# A nanobody against the molybdopterin synthase sulfur carrier subunit

A phenylalanine in the loop near the C terminus was the most distinctive residue of this site on the bacterial molybdopterin synthase sulfur carrier subunit. The site also included hydrophobic strand residues and a more polar loop. All structures here were computed, and every statement about binding rested on a prediction rather than a measurement.

Target sequence: MITIKYFASLKSIAEKEEDSLDIENPISIDQLSDIISKTAPKMGAVIREKKVMISVNQEMASADTIIRDGDEVAFLPPFSGGSI

Starting nanobody: QLQLVESGGGLVQAGGSMRLSCAASGSISDSLLGWHRQAPGKQRELVAAILDDTIGYDDSVKGRFTISRDNTKNTVYLQMNSLKVEDTAVYYCARKDFSGDGEIEYWGQGTQVTVSS

Predicted complex (target, then binder):
Amino acid sequence: MITIKYFASLKSIAEKEEDSLDIENPISIDQLSDIISKTAPKMGAVIREKKVMISVNQEMASADTIIRDGDEVAFLPPFSGGSI
Amino acid sequence: QLQLVESGGGLVQAGGSMRLSCAASGSISDSLLGWHRQAPGKQRELVAAILDDTIGYDDSVKGRFTISRDNTKNTVYLQMNSLKVEDTAVYYCARKDFSGDGEIEYWGQGTQVTVSS
């Protein structure tokens, strides 16, 4: 199970502050975006458009980041429309 | 009136340490705070960010840089250890505040960090 936290304006976009997600195997950021899109399409779109900063276990995610069982994922608003 | 003022930059030898400070003109306890840098000829990039207890670092600085803040002084810090020549850049403090109907983003003027070999 991974935990997901949405900060600031992203709470409104996701329509929640926290979530939990069961995963069978490690997933990429793109795969996480697909899963989130099923219940929060606007939030999934924000992730795909790279309009969000993503932290995994208090480390900013990169394109190569893999999310594993037990990870904490945080979504934060970006600076100046940018993201990592 | 300046909303963010960086200080602490300068010249340092490779392998050295330096601490940057960013004084804000108001409470930062609910702010998204970050340090960015722009090297000559490159785009500005995020180095580190903090919001509440959530911290993130760019891979290039993880283990060497530490972001922290002092809410009583409305100041955010970047402790830079094991500095490399490629860390040479102008470092900018950034702050994003959230109100019920919007977001306001502030940037400092930048402080030069030069790492000599």

Numbering ran sequentially along each chain, not by an antibody scheme. In the starting model, binder L32, H36, L46, A94 and E105 surrounded that phenylalanine, target F79. Each candidate was made by swaps in the template, meaning the best design so far.

## Around target F79

The first candidate, L32K/G56Y, sharply reduced predicted binding. In the template, L32 of CDR1 lay against target M53 and F79, while G56 of CDR2 only grazed target Q58 and M60. The candidate could not be placed reliably on the target. A charge among hydrophobic groups or an oversized ring may have been responsible.

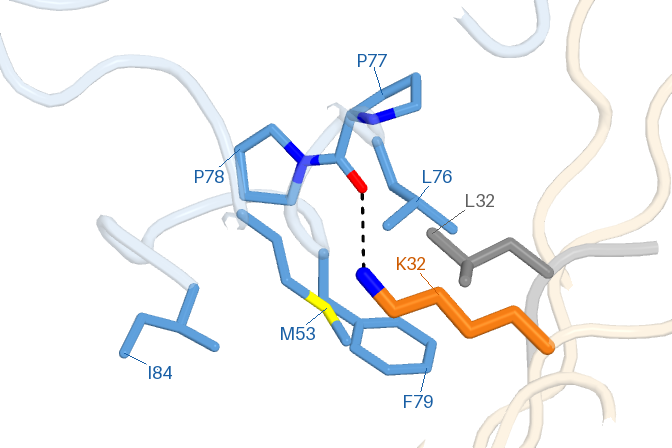
The L32K swap near target M53 and F79, with the old side chain in gray, the new one in orange and target residues in blue. Only one of the repeated predictions is pictured each time, with dashes for its possible hydrogen bonds; only those that persist from model to model count as bonds in the text.

With G34L/A94F, predicted affinity fell steeply. G34 of CDR1 had sat at the edge of target F79 and A94 of CDR3 directly against it. No dependable binding mode emerged, possibly because the larger side chains filled the space that the target's ring needed.

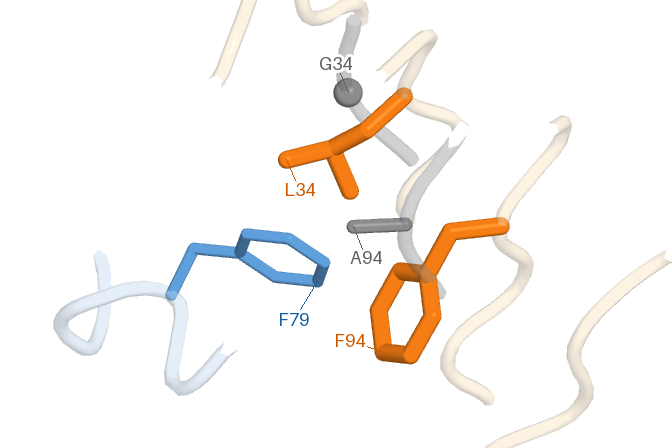
The G34L/A94F swaps beside target F79.

## CDR2 and the target's strands

G56M/F98Y left predicted binding essentially unchanged, so the starting design remained the template. The methionine reached target M53, S55 and M60, and Y98 of CDR3 rested on target A8 and P77 as the phenylalanine had. Added contact brought no net benefit in this pairing.

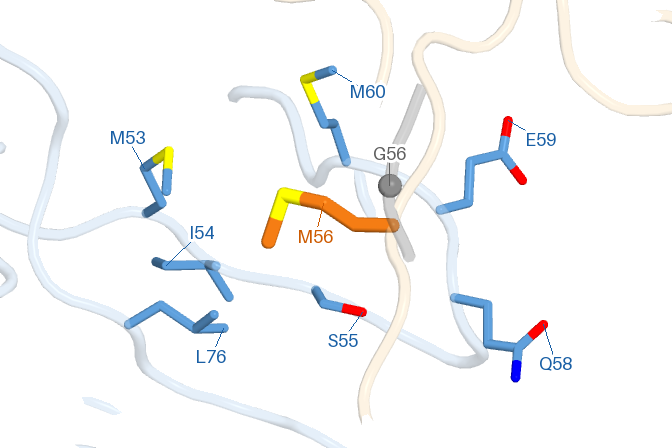
The G56M swap among target M53, S55 and M60.

T54I/G56M improved predicted binding and became the template. M56 again covered target M53, S55 and M60, while I54, also in CDR2, kept the threonine's contacts with target F7 and L76 and added target A74. Trading a hydroxyl for hydrocarbon plausibly suited these nonpolar strand residues, although neither swap was tested alone.

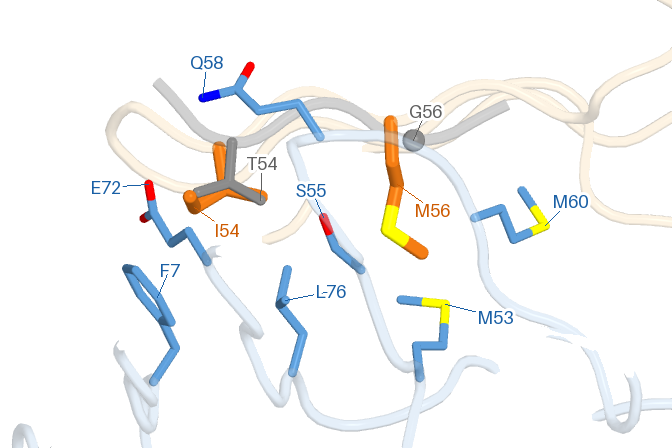
The T54I/G56M swaps with target F7, M53, S55, M60 and L76.

A49I/M56D was predicted to be severely damaging. A49 of CDR2 had only brushed target M53 and F79, and the candidate gave no trustworthy complex. Isoleucine may have crowded that corner, and aspartate would have put a charge between target M53 and M60, where the binder's methionine had fitted.

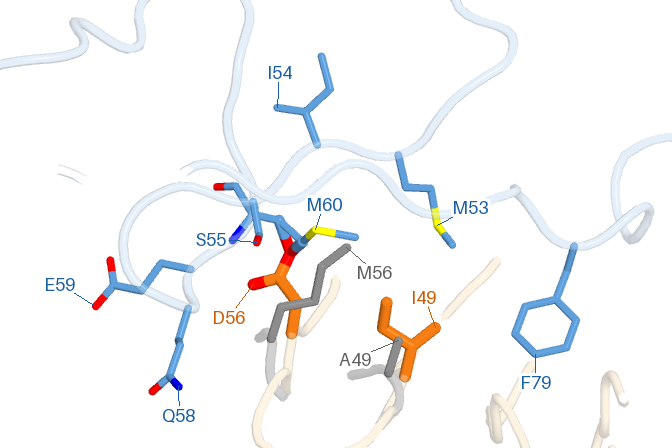
The A49I/M56D swaps near target M53, S55, M60 and F79.

## Along the target's loops

Predicted affinity fell with G34M/Y57N. M34 pressed on target F79, which the glycine had scarcely reached, and N57 of CDR2 retained the tyrosine's main-chain hydrogen bond to target M60. No lost contact explained the decline, though crowding of target F79 would also fit the earlier result with leucine at binder position 34.

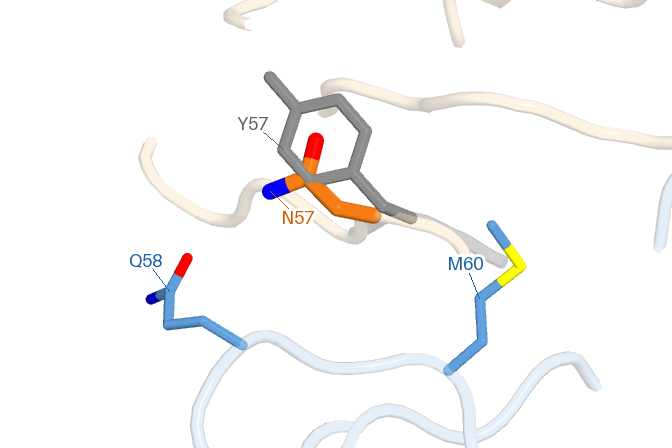
The Y57N swap beside target Q58 and M60.

K96R, a lone swap in CDR3, was predicted to be harmful. Lysine and arginine both donated a hydrogen bond to the backbone of target P78. The contacts therefore did not show why the bulkier group of the same charge did worse.

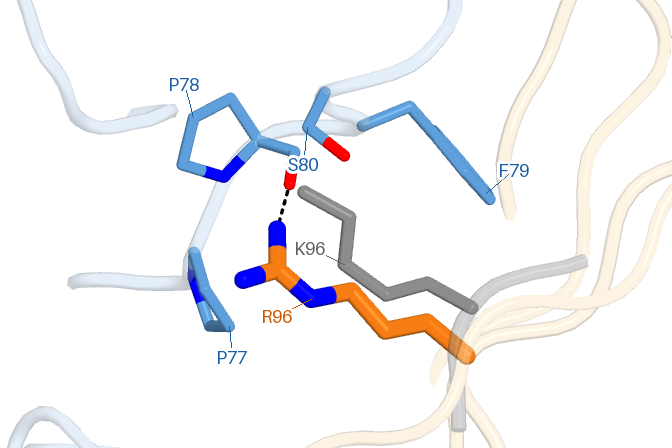
The K96R swap alongside target P77, P78, F79 and S80.

## CDR2 near target F7

With L51I/D52E in CDR2, predicted affinity rose, and both swaps were carried forward. I51 kept the leucine's contacts with target F7 and L76. E52 stayed against target F7 and formed a salt bridge with target K11, presumably because glutamate reaches farther than aspartate. Elsewhere, binder L46 met target M53, binder Y57 gained a main-chain hydrogen bond to target Q58, and binder I54 lost touch with target L76. The gain could not be assigned to either swap.

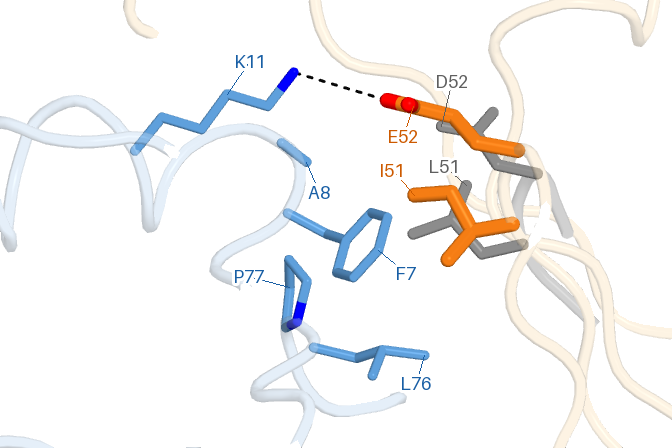
The L51I/D52E swaps with target F7, K11 and L76.

I51V/E52W greatly reduced predicted binding. The shorter valine lost target F7 and hardly reached target L76, while tryptophan still lay on target F7 but could form no salt bridge. The recently gained contacts of binder L46 and Y57 also disappeared. New CDR3 contacts with target P77 and F79 apparently did not compensate.

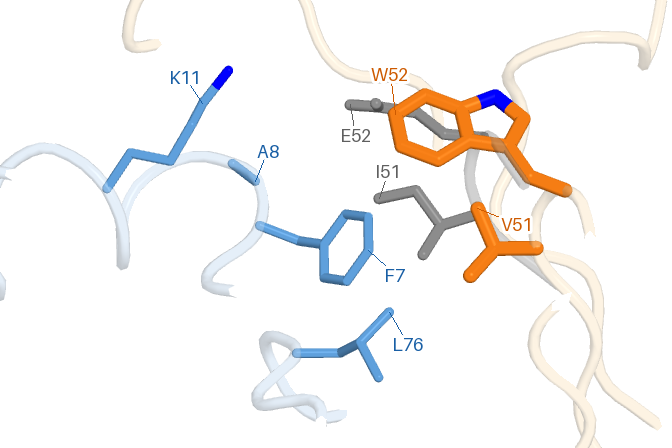
The I51V/E52W swaps with target F7, A8, K11 and L76.

I51L/M56G, which restored two starting residues, reduced predicted binding. L51 still touched target F7 and L76, but glycine gave up target M53 and S55 and only skimmed target M60. Binder L46 lost target M53 and M60, and the salt bridge from binder E52 opened. The missing methionine was a plausible cause, though the leucine may have contributed.

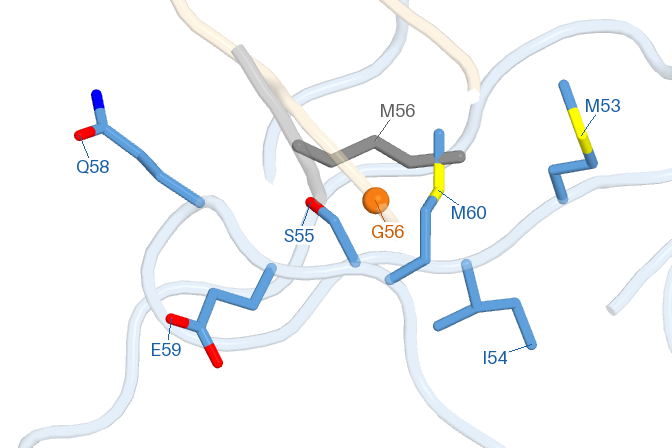
The M56G swap near target M53, S55 and M60.

## CDR1, CDR3 and the target's tail

For L32E/Y57F, predicted affinity fell a long way. The nanobody adopted a different pose, in which E32 left target M53, lay against target F79 and S80, and hydrogen-bonded to that serine. F57 held no stable contact, whereas the tyrosine's backbone had paired with target Q58 and M60. The carboxylate may have favored a polar partner over the leucine's hydrophobic seat.

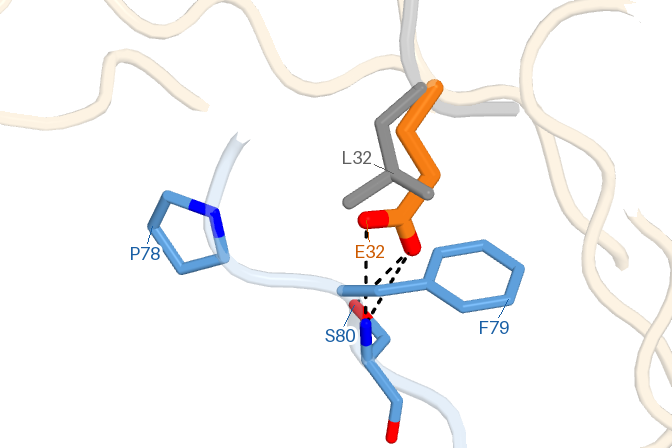
The L32E swap near target P78, F79 and S80, with the old binder superimposed on the new pose.

The CDR3 pair R95Q/E105H was predicted to be very harmful. Binder position 95 stayed at the margin of target F79. H105 kept contact with that ring but lost the glutamate's packing and hydrogen bonds with target S80, and binder Y57 lost its bond to target Q58. These polar losses probably outweighed some new packing elsewhere.

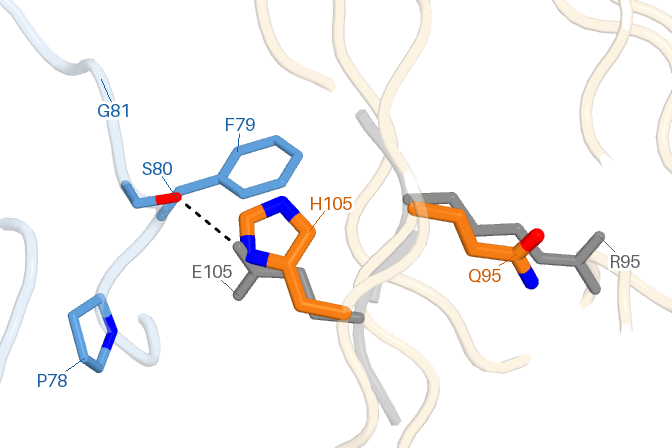
The R95Q/E105H swaps beside target P78, F79, S80 and G81.

R95G/F98Y cut predicted binding sharply. Local contacts hardly changed, with G95 marginal to target F79 and Y98 on target A8 and P77, but binder L32 lost target M53 and binder Y57 lost its bond to target Q58. Since F98Y had been tolerated alongside G56M, suspicion fell on removing R95, which may have supported the shape of CDR3.

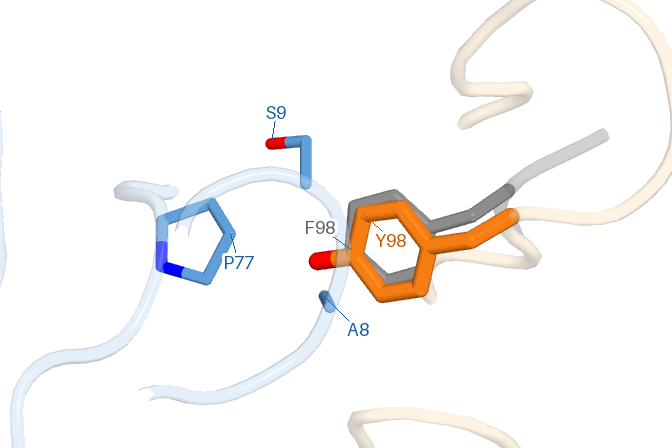
The F98Y swap with target A8, S9 and P77.

## CDR2 from target Q58 to A74

Y57F alone was predicted to be harmless, though no better, and the template stayed as it was. The main-chain hydrogen bonds to target Q58 and M60 survived without the hydroxyl, and binder I55 gained contact with target Q58. This pointed to L32E as the main liability in L32E/Y57F.

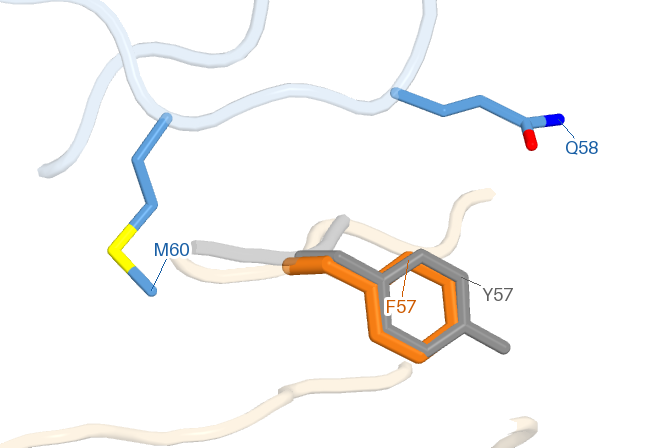
The Y57F swap beside target Q58 and M60.

I55Q was predicted to be advantageous and entered the template. Like the isoleucine, the glutamine made only glancing contact with target S55 and Q58, while neighboring binder M56 gained target L76. A polar side chain may have suited this lightly engaged position, but its own contacts did not explain the gain.

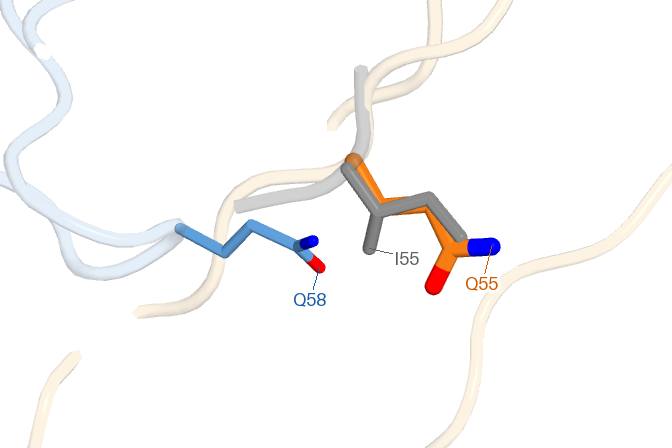
The I55Q swap next to target Q58.

I54L/D58F improved predicted binding and was kept. L54 touched target F7, A74 and L76, where the template's isoleucine had retained only target F7. F58 lay on target M60 as the aspartate had, and binder M56 lost target L76. Broader hydrophobic coverage by the leucine, an aromatic ring replacing a charge beside methionine, or both could have helped.

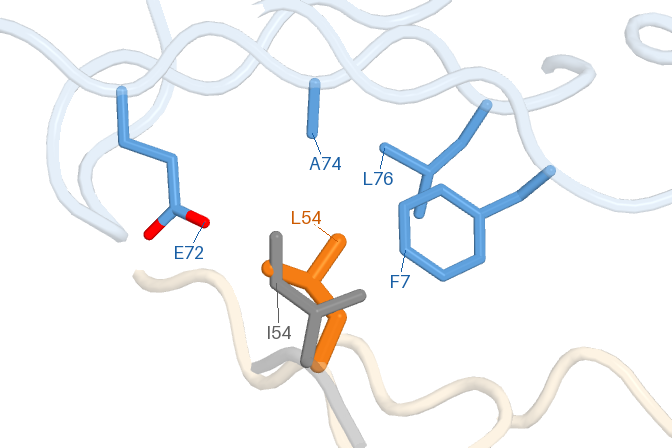
The I54L swap among target F7, A74 and L76.

## The whole interface

That last candidate was the best overall, with predicted binding far better than at the start. It carried L51I/D52E/T54L/I55Q/G56M/D58F, all in CDR2, and its interface was modelled with confidence.

Final nanobody: QLQLVESGGGLVQAGGSMRLSCAASGSISDSLLGWHRQAPGKQRELVAAIIEDLQMYFDSVKGRFTISRDNTKNTVYLQMNSLKVEDTAVYYCARKDFSGDGEIEYWGQGTQVTVSS

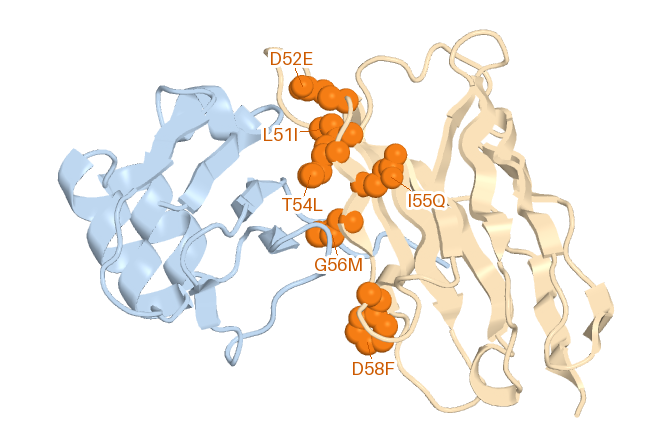
The final complex, with the target in pale blue, the binder in pale orange and side chains that differ from the start as orange spheres.

The predictions favored a binder that enclosed target F79 with L32, H36, L46 and A94 and kept positions 34, 49 and 94 small. Along the target's tail, they favored binder K96 bonding to the backbone of target P78 and binder E105 bonding to target S80 and G81. Binder F98 covered target A8 and P77, and framework R44, Y92 and W107 met the end of the tail.

In CDR2, they favored hydrophobic side chains at 51 and 54 over target F7 and L76, glutamate at 52 within reach of target K11, and methionine at 56 and phenylalanine at 58 against target M60. Glutamine was preferred to isoleucine at 55, and either tyrosine or phenylalanine served at 57, which bound through its backbone.

The changes to avoid, as predicted, were charge at binder positions 32 or 56, bulk at 34, 49 or 94, valine at 51 with tryptophan at 52, arginine at 96, and loss of R95 or E105. Most of these preferences came from paired swaps, so the part played by each residue remained an inference.